A phenylalanine in a loop near the C-terminus is the most distinctive residue of this site on a universal stress protein from Burkholderiales. The site also includes a helical face of mixed hydrophobic and charged residues, and a loop rich in charges. The binder was a nanobody of 121 residues, numbered here sequentially along its chain. All structures were computed, and the effect of each substitution was judged from how well the modelled interface scored, with nothing measured.

Target sequence: MFTKIMIPTDGSVLGDIAAAEGIRTAAKLGAEVFFIHVAREYEKSGLGKSISKADYEAAVKVAGEKILHPLELFASEMGVKHKSILGIANHIALAIVREAREYGCDMIFIGSNGCAGWDHVLMGSVSNKVLASAEIPVLVYRLREDELPDDSPNYHESAVFVFPPA

Starting nanobody: QVQLVESGGGLVQAGGSLRLSCAASGYTYPPYYMGWFRQAPGKEREGVAAMNIILNRTLYADSVKGRFTISRDKGKNTVYLQMDSLKPEDTATYYCAAITVPEGGILKIHWGQGTQVTVSS

Predicted structure:
Amino acid sequence: MFTKIMIPTDGSVLGDIAAAEGIRTAAKLGAEVFFIHVAREYEKSGLGKSISKADYEAAVKVAGEKILHPLELFASEMGVKHKSILGIANHIALAIVREAREYGCDMIFIGSNGCAGWDHVLMGSVSNKVLASAEIPVLVYRLREDELPDDSPNYHESAVFVFPPA
Amino acid sequence: QVQLVESGGGLVQAGGSLRLSCAASGYTYPPYYMGWFRQAPGKEREGVAAMNIILNRTLYADSVKGRFTISRDKGKNTVYLQMDSLKPEDTATYYCAAITVPEGGILKIHWGQGTQVTVSS
């Protein structure tokens, strides 16, 4: 019986929907939730400007707290015991699996969609890698868009929000 | 059927402000997100701002950050878009959208009829 559920999140629209459903599932099971957000490690040239590792990590912490905080509030409203984990790693899926083991989680509840916002992203490489490496049950929460009729001219939206890159 | 009722569009001079509103009704499942898209002539429809109704998380296009603010009425499925410091480039038809997720995880997007926003020089 599942009692400790890890919920990875990236703050995307689809990721938030999956995370909210994970919280509701935990409430029905009487399970505790462990939220995790993993940011990539510092890369001197990868940000397009010269910032220190310390400044980068401070910014990642602030951004990660903004991603996690609304989930914490919703879990509290649902009466779900919870803890949040902010990680920094280049191998996001391995970090998720490692933290799930460290906290004694018996399930990982993860959305199937990628983290590049609400655009047409390939099925998430993180969720595939978690499936391949996890030693505990993984529940993959899938969201599908409605299909458009073949004769719908100029309907370009894939039923998601499109945001320009930073 | 889900119905989205928009209001607040109009003509305004550059630097001015408008407030759009959108009320959702007729749903079996409350929306997860409500938000605004816009489409200028000859351009693709683009997202402007969205709000997760459950989590209260907000999202903004980079072009409107700091100028536009999305908000909601507590206890209602009504969202507002406060548009400040308007520029001629903001001229577009603005569409309200709502995302519902019925049981089974099939995402549905519902669209309003659109309201015209025109920003003159």

In the starting model, the binder's F37, A50 and I99 gathered around that phenylalanine, the target's F161. CDR1 and CDR2 lay against the helices, while CDR3 ran alongside the target's R144 and D146. This sequence was the first working design.

Trial 1 made I106→Y in CDR3, and predicted affinity was essentially unchanged. The isoleucine had only grazed the target's R144 and D146, whereas the tyrosine packed against them. The closer contact brought no evident benefit, and I106 stayed.

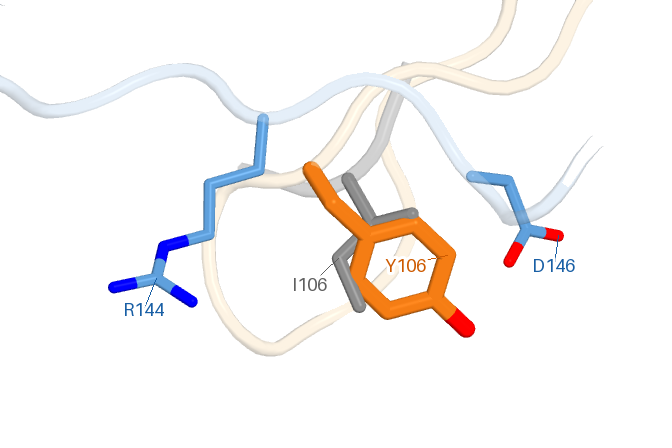
I106→Y beside the target's R144 and D146, with the old side chain in gray, the new one in orange and target residues in blue. Only one of the repeated predictions is pictured each time, with dashes for its possible hydrogen bonds; a bond that most other predictions lack is treated as absent in the text.

Trial 2 combined I99→Y and K108→Y, both in CDR3, and scored below the working design. I99 had packed against the target's F161, and K108 had formed a salt bridge with its D146. The variant could not be placed reliably on the target. Crowding near F161 and loss of the charge pair are both plausible causes, but their effects cannot be separated. Neither substitution was kept.

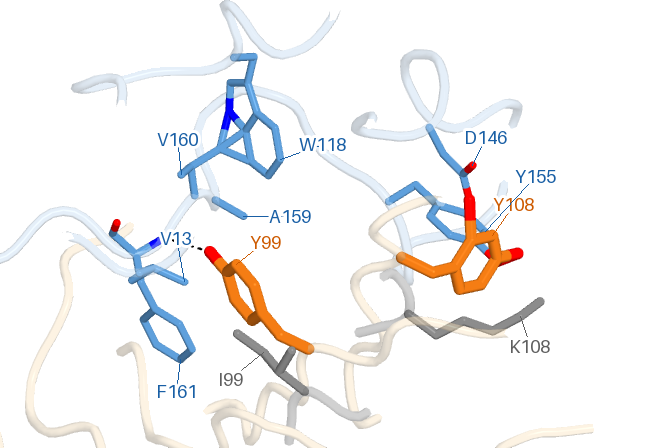
I99→Y and K108→Y, with target residues including V13, D146, V160 and F161.

In trial 3, P30→E in CDR1 and L55→I in CDR2 together increased predicted affinity. Position 30 had no steady contact before or after. I55, like the leucine, lay against the target's D16 and the hydrophobic patch of P70, L71 and F74, and the binder's R57 gained packing on P70. Isoleucine branches closer to the backbone and may have settled CDR2 differently, although neither substitution can be credited alone. Both entered the working design.

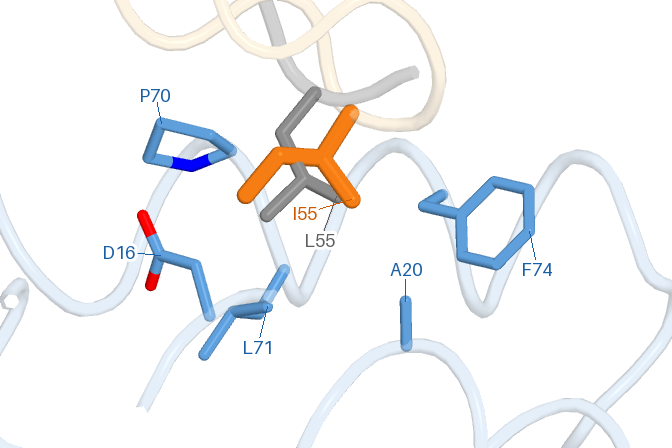
L55→I among the target's D16, A20, P70, L71 and F74.

Trial 4 introduced L107→Q in CDR3, and predicted binding was far weaker. L107 had packed on the target's E145 and made backbone-to-backbone hydrogen bonds with R144 and D146. With glutamine, no dependable binding mode emerged. Glutamine offers the same backbone groups, so the hydrophobic side chain probably helped hold this stretch in position for pairing. L107 was retained.

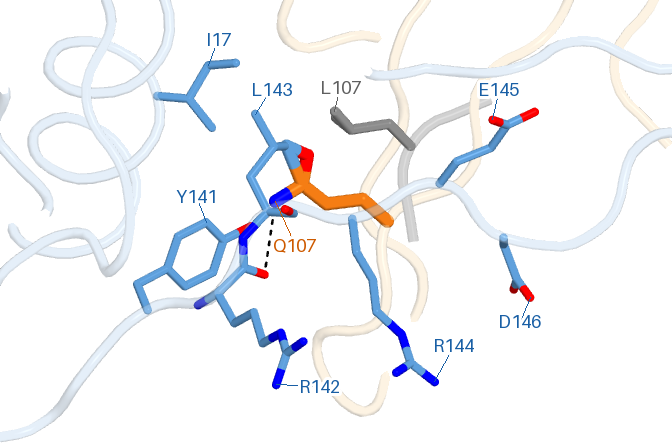
L107→Q near the target's I17 and the stretch from Y141 to D146.

I55→V, in trial 5, came out far behind in the prediction. I55 had covered the target's P70, L71 and F74, and the valine variant had no convincing placement. Valine is also hydrophobic but is one carbon smaller than leucine or isoleucine, which suggests that this patch needs a side chain with enough reach to fill it. The working design kept I55.

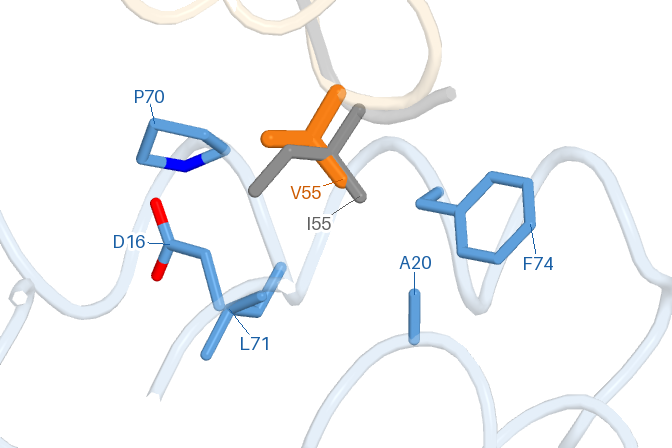
I55→V facing the target's D16, P70, L71 and F74.

Trial 6 tested I106→W, which was predicted to destabilize the complex. In the working design I106 touched the target's D146. Tryptophan touched R144 as well, but elsewhere the binder's V101 lost its packing on the target's I17. Since tyrosine had been tolerated, the larger double ring may have displaced CDR3. The substitution was dropped.

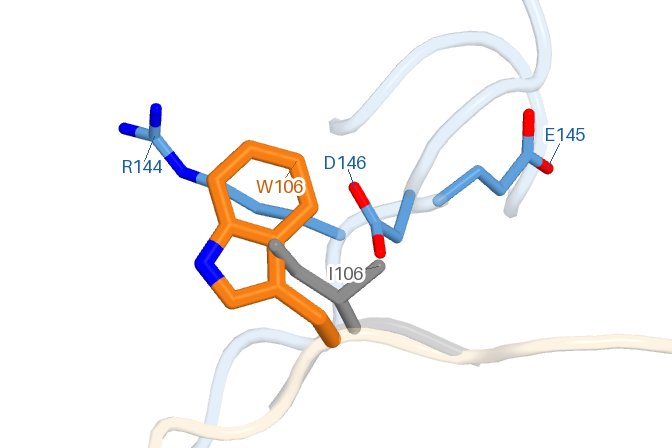
I106→W alongside the target's R144, E145 and D146.

With Y32→L in CDR1, trial 7 produced a large decrease in predicted affinity. The tyrosine had rested on the target's I17 and E21 and hydrogen-bonded to E21 and R24, and without it the model found no reliable arrangement. Tyrosine suits such a mixed surface because its ring covers nonpolar atoms while its hydroxyl meets charged groups. Leucine has neither the flat ring nor the hydroxyl, and it was not kept.

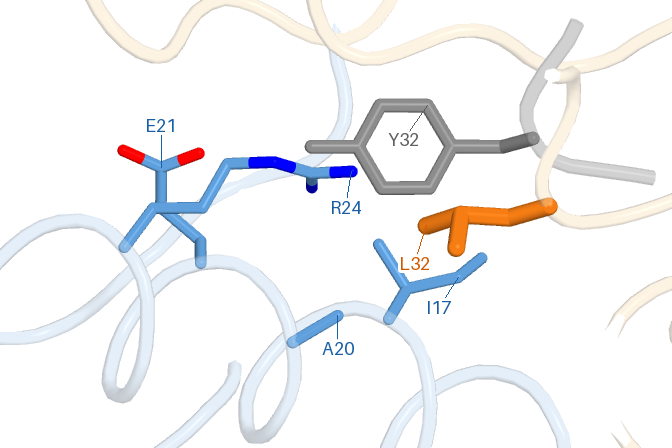
Y32→L against the target's I17, A20, E21 and R24.

Trial 8 made R57→N in CDR2 and scored below the working design. The arginine had formed a salt bridge with the target's D16, hydrogen-bonded to the backbone of K66 and I67, and packed on D16, I67 and P70. The short, neutral asparagine managed only a hydrogen bond to D16. Elsewhere, the binder's Y32 lost its hydrogen bond to R24 and its V101 left I17. Arginine's length and charge both seemed useful, and R57 stayed.

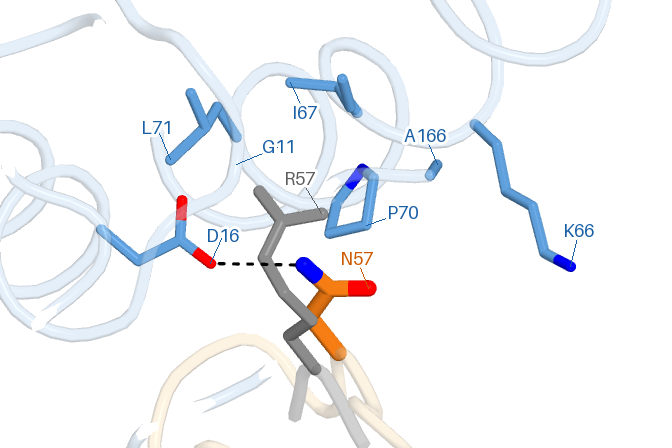
R57→N with the target's D16, K66, I67 and P70 nearby.

In trial 9, R57→L made predicted binding much weaker. No trustworthy complex was modelled. Leucine could in principle replace some of arginine's packing, but it offers nothing to the target's D16 carboxylate or the backbone of K66 and I67. That may explain why it fared worse than asparagine, and it too was discarded.

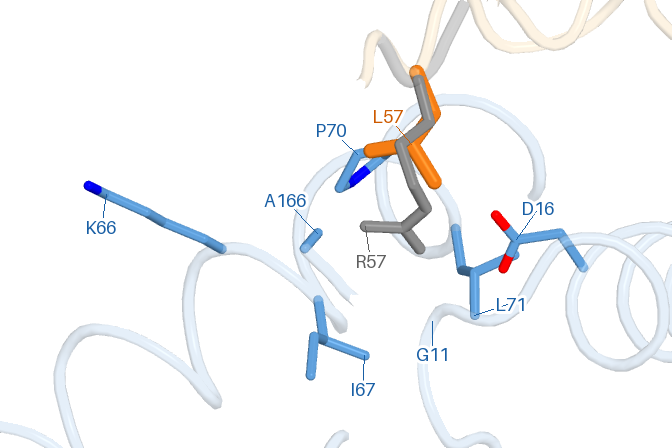
R57→L, laid onto the earlier design's pose, near the target's D16, K66, I67 and P70.

Trial 10 made I99→L in CDR3, which was predicted to stabilize the complex. Both side chains packed on the target's F161. Meanwhile, the binder's Y33 exchanged its hydrogen bond to D16 for one to the backbone of V13. Leucine is as large and as nonpolar as isoleucine, so the gain probably came from a shape that fitted better beside the aromatic ring. L99 was carried forward.

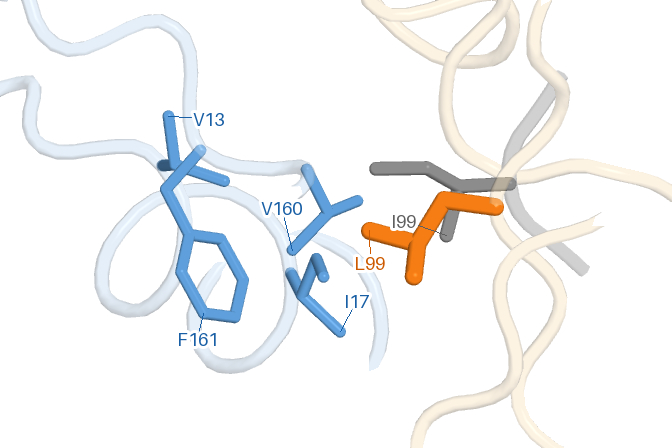
I99→L beside the target's V13, I17, V160 and F161.

T58→P in CDR2, in trial 11, scored level with the working design. Neither residue contacted the target steadily, and the backbone apparently accommodated proline's constraint even next to R57. T58 remained.

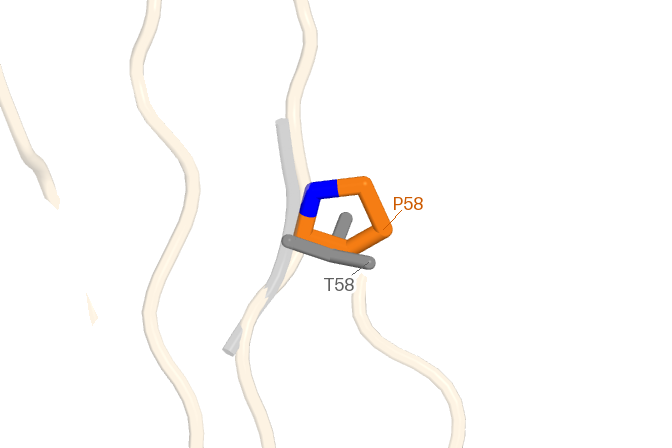
T58→P, with no target residue close enough to be drawn.

Trial 12 introduced P31→I in CDR1 and came out ahead in the prediction. Position 31 made no steady contact in either form, but the neighboring E30 now formed a salt bridge with the target's R24. E30 also came close to the like charge of the target's E21, and the binder's I54 lost contact with R24. Removing the proline may have freed CDR1 to present its glutamate, a benefit that would be indirect. I31 joined the working design.

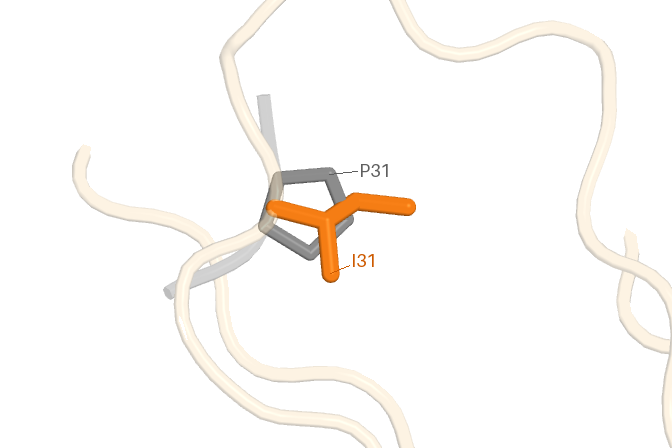
P31→I, with no target residue near enough to be shown.

Trial 13 made I106→Y in this updated background, and predicted affinity held steady. The isoleucine now packed on the target's R144 and D146. Tyrosine instead packed on and hydrogen-bonded to R144 and E147, while the binder's K108 lost its salt bridge to D146. The gains and losses may have cancelled, and I106 was kept.

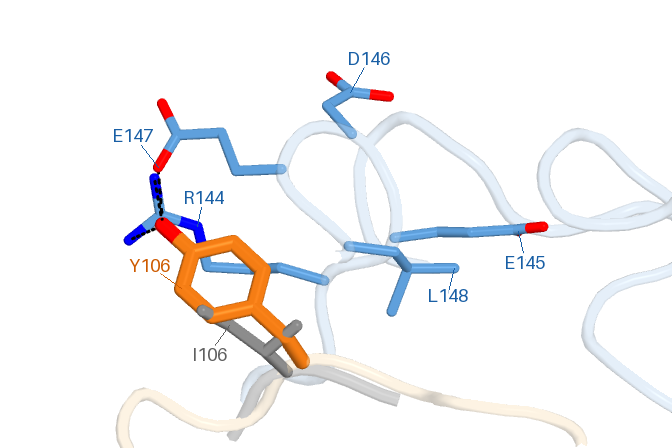
I106→Y near the target's R144, D146 and E147.

In trial 14, N56→G in CDR2 left predicted binding about the same. Position 56 had no steady contact with or without its side chain. The binder's I109 gained packing on the target's A159, to no evident effect, and the substitution was not adopted.

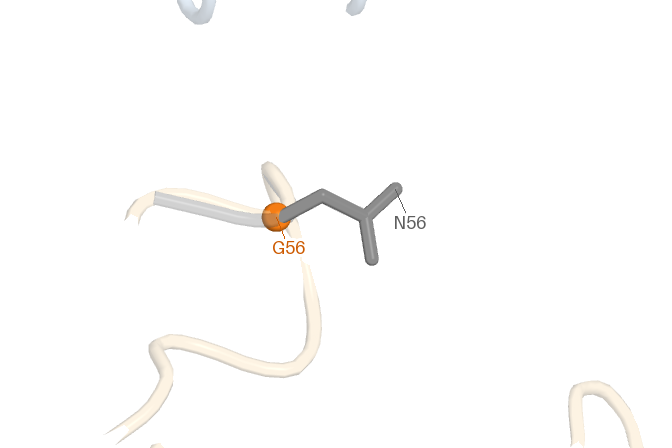
N56→G, with no target residue within drawing range.

Trial 15 paired N56→G with I106→Y, and came out neither ahead nor behind in the prediction. G56 stayed clear of the target, while Y106 packed on and hydrogen-bonded to R144. The binder's framework residue K74 gained a salt bridge with the target's E77. Against that, V101 lost contact with the target's I17, I109 with V160, and L107 lost its backbone bond to D146. Two individually neutral substitutions were thus neutral together, and neither was kept.

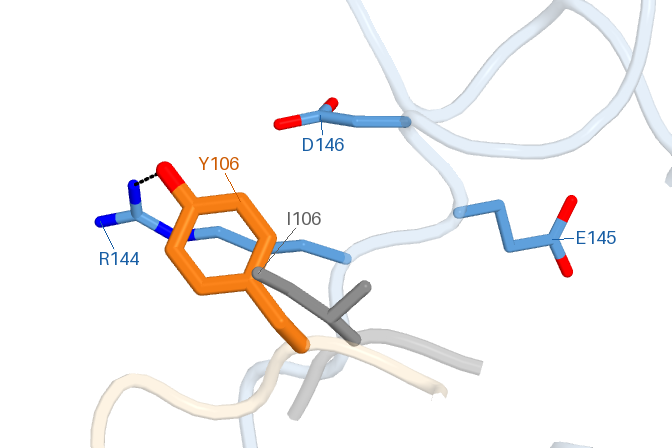
I106→Y beside the target's R144, E145 and D146.

Trial 16 combined A50→M in CDR2 with L99→K in CDR3, and predicted affinity decreased sharply. A50 had packed on the target's F161 and F163, and L99 on F161. The variant had no credible placement. Methionine may have crowded the rings, or lysine may have put a charge in a nonpolar pocket, but the trial could not distinguish the two. Both were rejected.

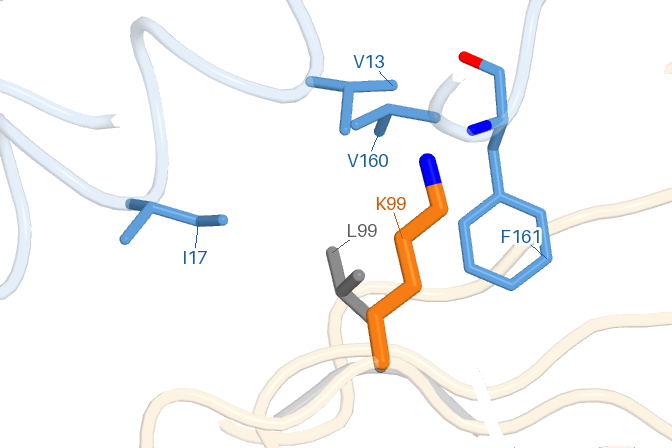
L99→K, laid onto the earlier design's pose, near the target's V13, I17, V160 and F161.

The best design overall was the one from trial 12, carrying P30→E, P31→I, L55→I and I99→L. It scored far above the starting nanobody, and its interface was predicted with confidence.

Final nanobody: QVQLVESGGGLVQAGGSLRLSCAASGYTYEIYYMGWFRQAPGKEREGVAAMNIIINRTLYADSVKGRFTISRDKGKNTVYLQMDSLKPEDTATYYCAALTVPEGGILKIHWGQGTQVTVSS

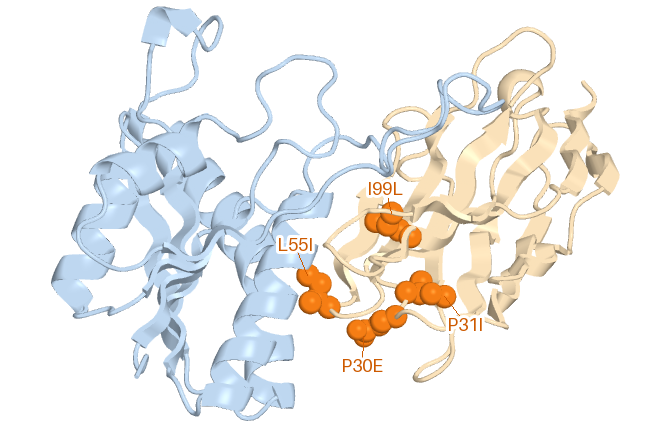
The final complex, with the target in pale blue, the binder in pale orange and the side chains that differ from the start as orange spheres.

The predictions favor a binder that surrounds the target's F161 with nonpolar side chains, with leucine at position 99 supported by Y33, F37, A50 and A97. On the helices, they favor isoleucine at 55 over the target's P70, L71 and F74, arginine at 57 for D16 and the nearby backbone, and tyrosine at 32 for I17 and E21. Glutamate at 30 can pair with the target's R24, as it did once isoleucine replaced the binder's P31. Along the charged loop, leucine at 107 is preferred where the backbones pair, with K108 facing the target's D146.

The predictions weigh against shortening position 55, replacing R57 with a shorter neutral residue, giving up the tyrosine at 32, making 107 polar or placing tryptophan at 106. Bulky or charged residues around the target's F161 are also suspect, though they were tried only in paired substitutions. Glycine at 56, proline at 58 and tyrosine at 106 were tolerated but brought no predicted gain.